# Nanobody substitutions against a Bradyrhizobium multi-ubiquitin domain-containing protein

The target is a multi-ubiquitin domain-containing protein from Bradyrhizobium, possibly just one domain of it.

Target sequence: MTSQAIEDTEKKPDDHGKDFVEVSIDGKPKSIHRGSYTLPDLKQALGVDASLDLDVIEKDGAFHTIGDNERTTVKEGEKFISHVKKGGSS

Starting nanobody, numbered sequentially along the chain: QVQLQESGGGLVQPGGSLRLSCAASGTIVSLSSMGWYRQAPGKERELVASIYFRDYTIYAESVEGRFTISRDNVKNTLYLQMNSLKPEDTAMYYCRDLGTNSWGQGTQVTVSS

Computed backbone of the complex, before any changes:
């Protein structure tokens, strides 16, 4: 048996097409589709409870708490942190 | 608004250690998102270490394993323990409150024989 047979495990599709990027959520890697998300869709894609706030961390260390009506463009290497809301919401 | 004051910088030999402190005062809501930054002459200011909710920390690759960020919420103080210092760690070090986007004035660290 050759390495060709191992290569032919027939799991060809998908795994690292440009449609998927790796991000971090609460320090754990996650693969999700690249592109623009509403906050509810982003939480669902990241597996974050709808009741939590979601921050995105920039490469320079700054963070931004994503607003309820804000769209987020997800790119390779984005880092997200979830946390309980700091009182009040809307 | 928060006021930040760094201390603990100085001159140290290669391989030595320093502990930087950043005392926070004023109308402080929390030290939940804080960072240490540094800027060497001729270089862009760069993140050294940051700490967020859930004690999530980020370190620059160049300092990982040598530096440790921590905070003391009773004293409202952020720390940076710097071990195994190298000449390339020479820079002005700044504390930043990431929630209010406030900066301290900086403390100089110089690693030289």
């Amino acid at each position: 048996m050759t390495s060709q047979a191992i290569e032919d495990t027939e799991k060809k599709p998908d795994d690292h097409g440009k449609d998927f990027v790796e991000v971090s959520i609460d320090g754990k890697p996650k693969s999700i589709h690249r592109g623009s998300y509403t906050l509810p869709d982003l939480k669902q894609a990241l597996g974050v409870d709808a009741s939590l706030d979601l921050d995105v961390i920039e490469k320079d260390g700054a963070f931004h708490t994503i607003g309820d009506n804000e769209r987020t463009t997800v790119k390779e290497g984005e880092k997200f942190i979830s946390h309980v809301k700091k009182g009040g919401s809307s | 608004q928060v006021q930040l004051q760094e201390s603990g910088g100085g001159l140290v030999q290669p391989g030595g250690s320093l502990r930087l402190s950043c005392a926070a005062s004023g109308t402080i809501v929390s030290l939940s998102s804080m960072g240490w930054y540094r800027q060497a002459p001729g270089k862009e200011r760069e993140l050294v270490a940051s700490i967020y909710f859930r004690d999530y920390t980020i370190y620059a690759e160049s300092v990982e394993g040598r530096f440790t960020i921590s905070r003391d919420n009773v004293k409202n103080t952020l720390y940076l323990q710097m071990n195994s210092l190298k000449p390339e760690d020479t820079a002005m070090y700044y504390c930043r409150d990431l929630g209010t986007n406030s900066w301290g004035q900086g403390t100089q660290v110089t690693v030289s024989s």

None of these binders has been made or tested, so every structure and binding effect is a computed prediction.

## Y52L

The nanobody's Y52, in CDR2, rests against target I57 and hydrogen-bonds to the backbone of target G61. With Y52L, the predicted complex seems far more loosely bound. No reliable binding pose emerges, perhaps because leucine is greasy but has neither the ring nor the hydroxyl. The starting design remains the current lead.

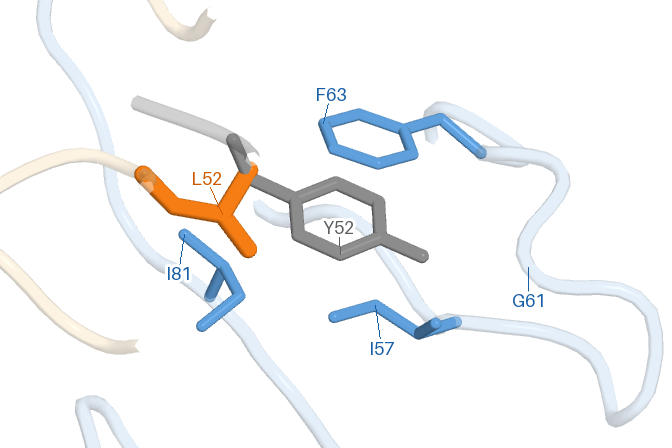
Y52L near target I57, G61, F63 and I81, with the old side chain gray, the new one orange and target residues blue. Only one of the repeated predictions is pictured each time, with dashes for its possible hydrogen bonds; the text follows the consensus of the predictions, so the two can differ.

## Y56V+L98Y

Y56 in CDR2 touches target G27, I57 and I81, while L98 in CDR3 touches target G61 and F63. All told, this mutant is predicted to bind more strongly, and it becomes the current lead.

V56 sits against target D26 and I81, and Y98 adds target A62 to its contacts. Elsewhere, binder Y52 reaches target I81, binder R96 forms a salt bridge with target D60, and binder L47 loses touch with D60. The broader ring at 98 or the reduced bulk at 56 could be helping, but their effects can't be separated.

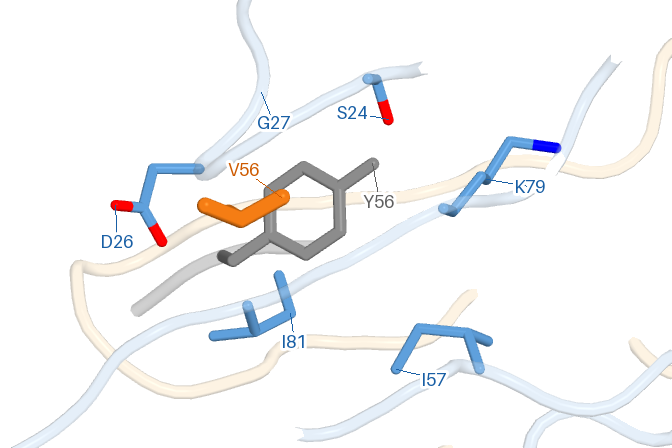
Y56V with target D26, G27, I57, K79 and I81.

## Y52H

Y52 now contacts target I57 and I81 while keeping its bond to G61. It would seem that Y52H leaves predicted affinity much lower. The mutant has no dependable pose. Histidine is aromatic, but probably too short and polar to cover both isoleucines and reach the backbone.

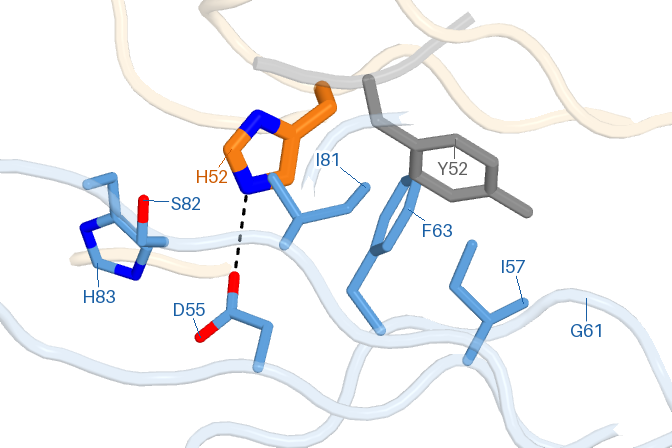
Y52H with target I57, G61, F63, I81 and H83.

## I58R

I58, in CDR2, lies against target I57 and K79. Upon I58R, the modelled complex forms far less readily, with no convincing placement. Arginine would trade a compact hydrophobic contact for a positive charge beside the target's lysine, a plausible source of trouble.

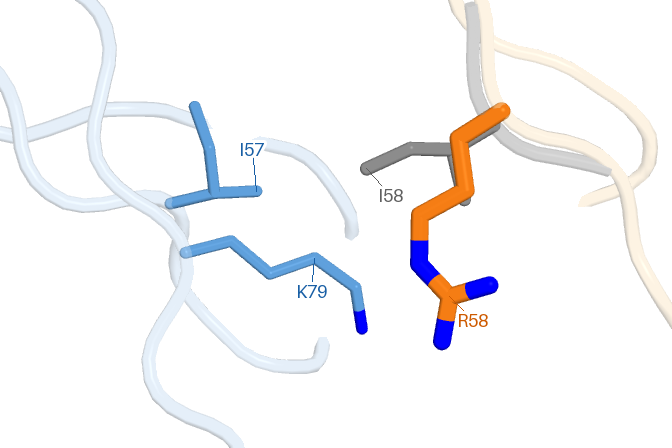
I58R laid onto the earlier design's pose, with target I57 and K79.

## Y52W+Y98M

Y52 holds target I57, I81 and G61, and Y98 covers target G61, A62 and F63. With this pair, the predicted complex seems much looser, and its geometry is uncertain. Tryptophan may crowd the site, or methionine may lack the flat face suited to this strand. Either could be responsible.

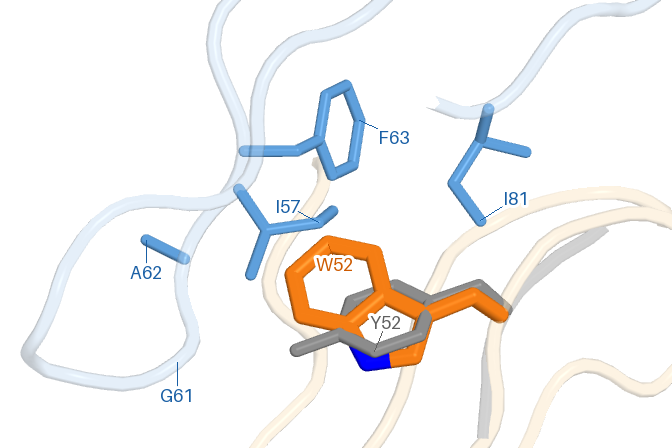
Y52W laid onto the earlier design's pose, with target I57, G61, A62, F63 and I81.

## R54K+R96Y

R54 in CDR2 leans on target D26, forms a salt bridge with it, and hydrogen-bonds to both the side chain and backbone of target S82. R96 in CDR3 pairs with target D60. Overall, the mutant is expected to bind more weakly, so both substitutions are dropped.

K54 reproduces the arginine's contacts, whereas Y96 makes no lasting contact. That points toward the lost D60 salt bridge, although neither substitution is tried alone.

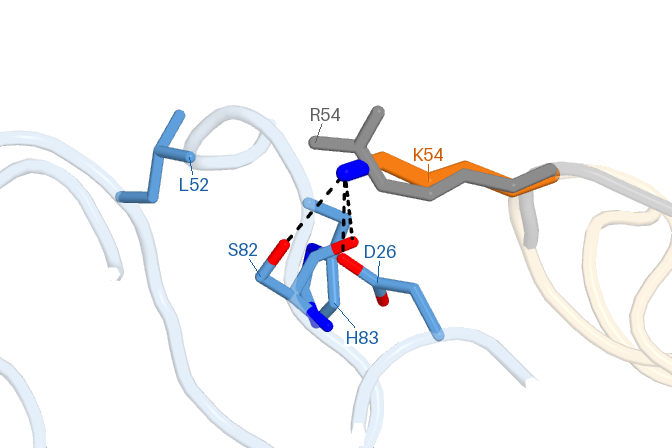
R54K with target D26, L52, S82 and H83.

## Y52V

Y52 bridges target I57 and I81 and bonds to the G61 backbone. Y52V appears to leave computed affinity far lower, without a trustworthy pose. Valine likely leaves much of the ring's space empty, and its side chain cannot hydrogen-bond.

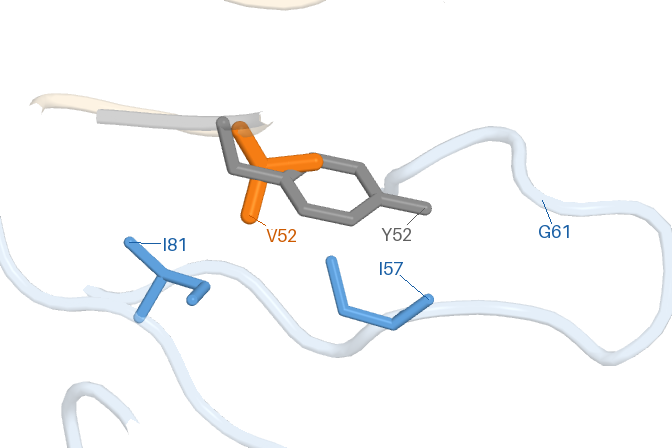
Y52V laid onto the earlier design's pose, with target I57, G61 and I81.

## F53G+I58S

F53 in CDR2 rests on target H83, and I58 on target I57 and K79. With both replaced, the modelled complex forms much less readily. No clear pose is found. Stripping two hydrophobic side chains presumably costs too much packing, and glycine may also loosen the loop.

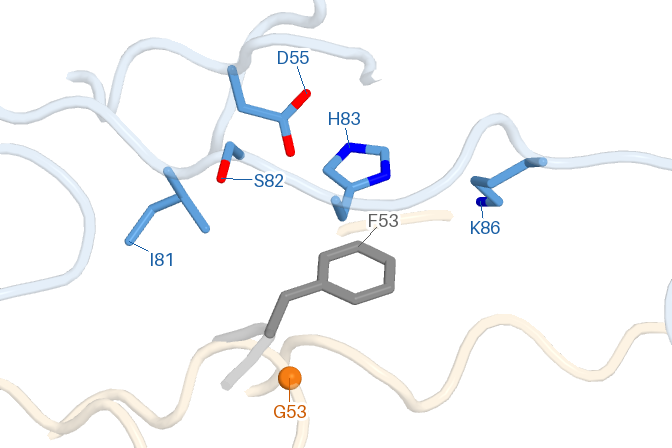
F53G laid onto the earlier design's pose, with target I81, S82 and H83.

## R54H

R54 engages target D26 through packing and charge, and target S82 through hydrogen bonds. With R54H, the predicted complex seems more tightly bound, and this mutant takes over as the current lead.

H54 still touches D26 and bonds to the S82 backbone, but gives up the salt bridge and the bond to the serine side chain. Binder F53 gains contact with target I81. A compact ring may let the loop settle better, and the salt bridge looks dispensable.

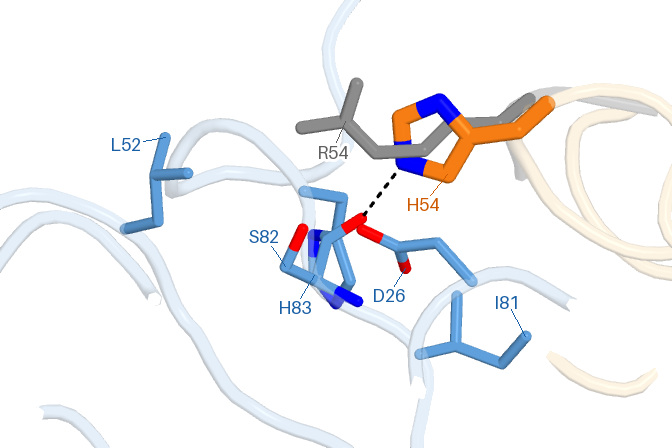
R54H with target D26, L52, I81, S82 and H83.

## Y52E

Y52 still covers target I57 and I81 and bonds to G61. The Y52E mutant is predicted to bind far more weakly, and no credible pose appears. Burying a carboxylate against two isoleucines is probably costly, on top of losing the ring.

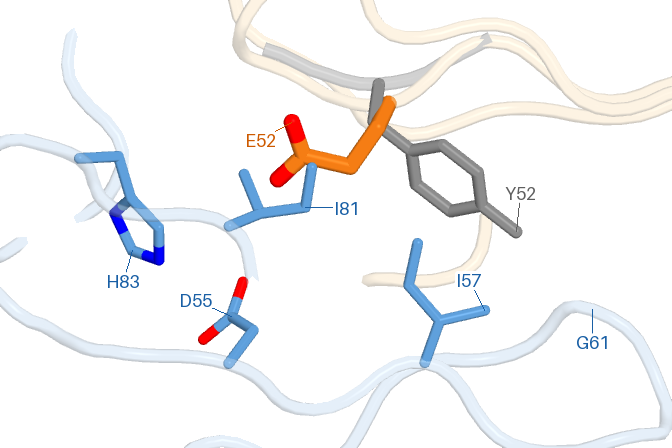
Y52E laid onto the earlier design's pose, with target D55, I57, G61 and I81.

## V56S

In the current lead, V56 nestles against target D26, G27 and I81. It would seem that V56S leaves predicted affinity much lower. The binder's placement becomes unreliable, suggesting that small size is not enough here and that valine's nonpolar surface matters.

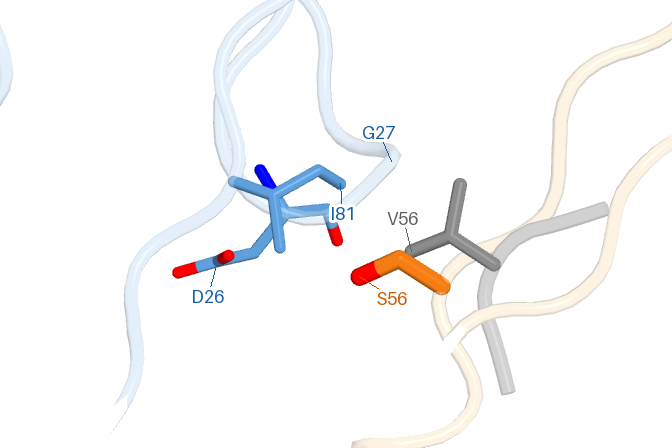
V56S with target D26, G27 and I81.

## S32R+Y52W

S32 in CDR1 has no consistent target contact, while Y52 touches target I57, I81 and G61. Upon this double substitution, the modelled complex forms far less readily and lacks a settled pose. Both tryptophan mutants fare alike, which casts suspicion on W52, but an effect of R32 can't be excluded.

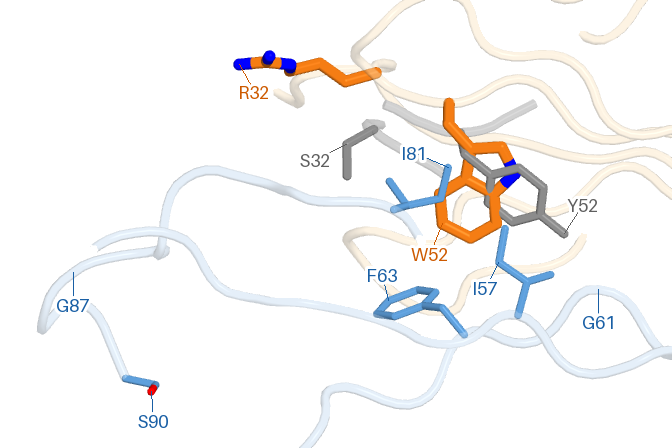
S32R and Y52W with target I57, G61, F63, I81, G87 and S90.

## F53G

F53 now lies across target I81 and H83. With F53G alone, the predicted complex seems more loosely bound. G53 only grazes I81 and leaves H83 uncovered, so the ring probably supplies useful packing. The drop is milder than for F53G+I58S, hinting that I58 matters too, though the two mutants start from different leads.

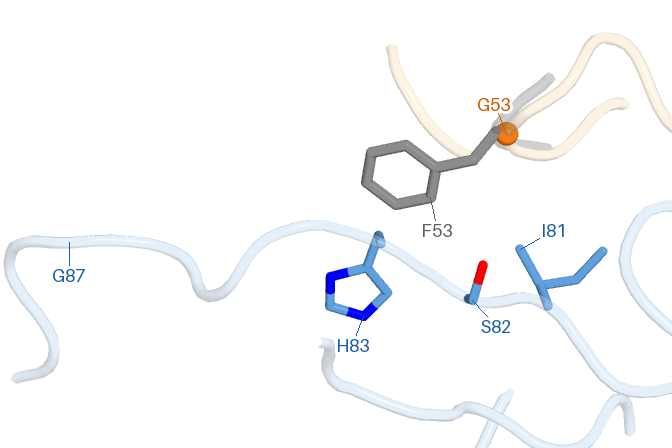
F53G with target I81, S82, H83 and G87.

## L31F+H54N

L31 in CDR1 makes no steady contact with the target. H54 touches target D26 and bonds to the backbone of target S82. Taken together, the substitutions are expected to weaken binding, and neither is kept.

F31 also stays off the target, while N54 keeps the backbone bond but loses D26. That lost packing is the likelier cause, though F31 could act indirectly.

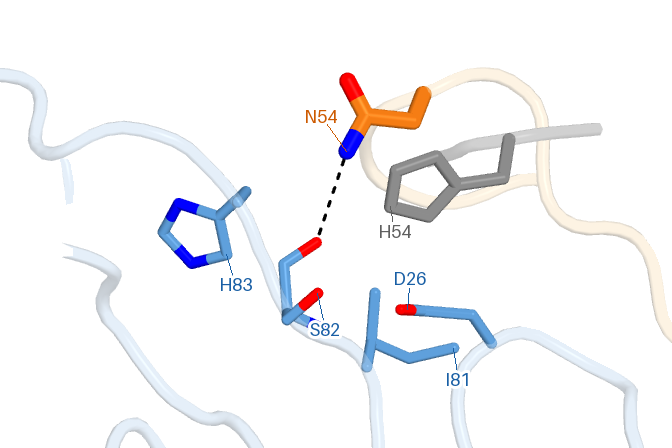
H54N with target D26, I81, S82 and H83.

## F53Y

F53 contacts target I81 and H83. F53Y appears to leave computed affinity higher, making this mutant the current lead. Y53 touches the same two residues, so the contacts don't explain the gain. Tyrosine preserves the ring, and its hydroxyl may simply suit the surroundings better.

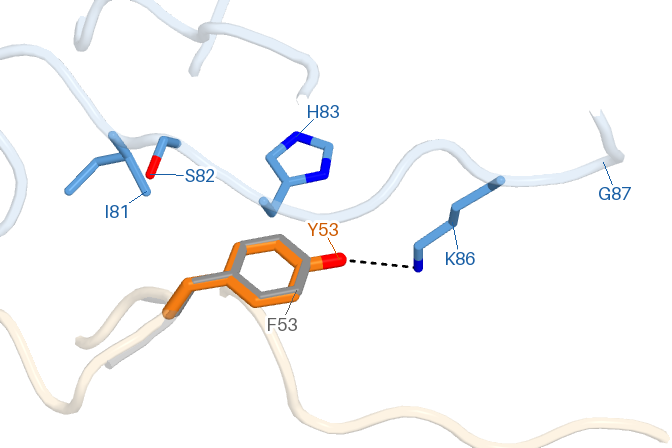
F53Y with target I81, S82, H83, K86 and G87.

## S33F

S33, in CDR1, sits against target F63. Upon S33F, the modelled complex forms much less readily. F33 touches both F63 and target H83, but binder H54 loses a hydrogen bond that it makes to target D26 in the current lead. The large ring may push CDR2 out of position, so an added contact need not mean a better fit.

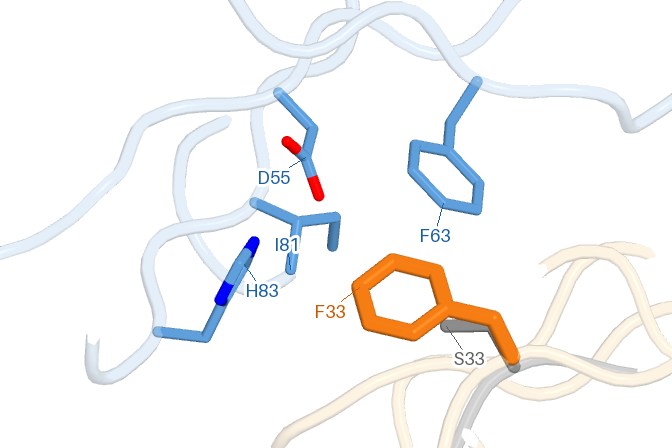
S33F with target D55, F63, I81 and H83.

## V56I

V56 fits against target D26, G27 and I81. With V56I, the predicted complex seems less tightly bound. I56 keeps D26 and I81 but not G27, and binder H54 loses its hydrogen bond to D26. The salt bridge from binder R96 to target D60, absent in the current lead, returns without making up the difference. One extra carbon may be enough to disturb this corner.

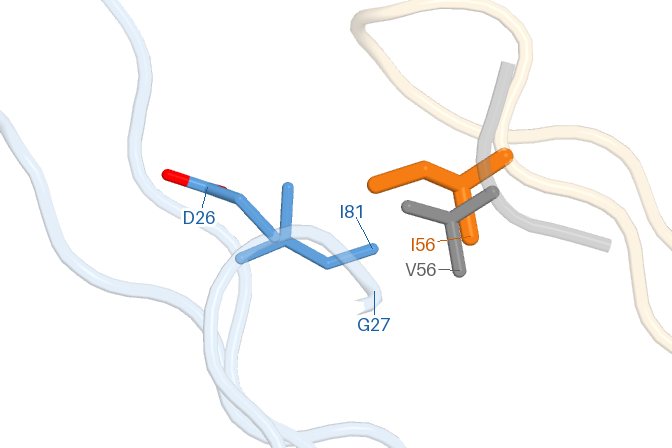
V56I with target D26, G27 and I81.

## Y52V in the Y53, H54 background

Y52 retains its contacts with target I57, I81 and G61, now with different neighbors in CDR2. All told, the Y52V mutant is predicted to bind far more weakly. Again there is no reliable pose, so the new neighbors apparently cannot cover for the missing tyrosine.

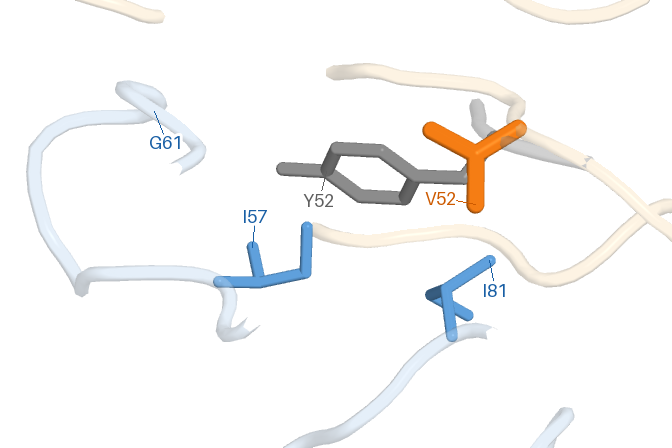
Y52V laid onto the earlier design's pose, with target I57, G61 and I81.

## What this target wants from a binder

The best design carries F53Y+R54H+Y56V+L98Y. It is predicted to bind far better than the starting nanobody, with a confidently modelled interface.

Final sequence: QVQLQESGGGLVQPGGSLRLSCAASGTIVSLSSMGWYRQAPGKERELVASIYYHDVTIYAESVEGRFTISRDNVKNTLYLQMNSLKPEDTAMYYCRDYGTNSWGQGTQVTVSS

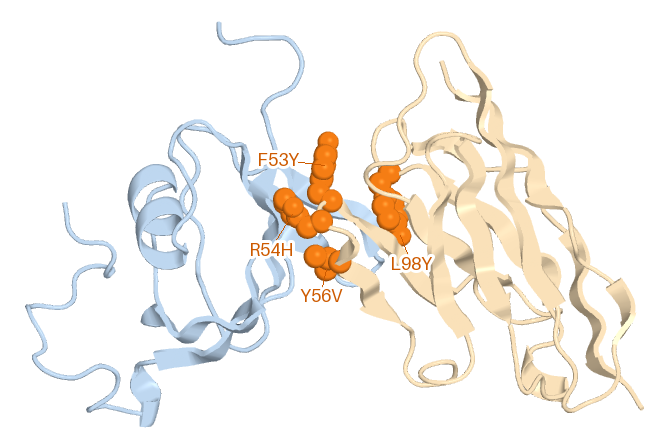
The whole final complex, with the target pale blue, the binder pale orange and side chains that differ from the start as orange spheres.

The predictions favor an interface carried by CDR2 on the target's strands around I57 and I81. Binder Y52 is central, combining a ring against both isoleucines with a hydrogen bond to the G61 backbone, and no replacement tried is tolerated. Position 53 favors an aromatic over target I81 and H83, preferably tyrosine. Position 54 does best with histidine, which reaches target D26 and the S82 backbone. Position 56 favors compact, nonpolar valine over serine or isoleucine, and position 58 a hydrophobic side chain against target I57 and K79.

Around that core, binder Y98 covers target G61 through F63, though its benefit is only seen together with V56. Small S33 meets target F63, while framework Y37 bonds to the target's D60 backbone and framework L47 touches G61.

The predictions argue against replacing Y52, removing the ring at 53, putting a positive charge at 58, or adding bulk at 33 or 56. Close fit appears to count for more here than additional contacts or salt bridges.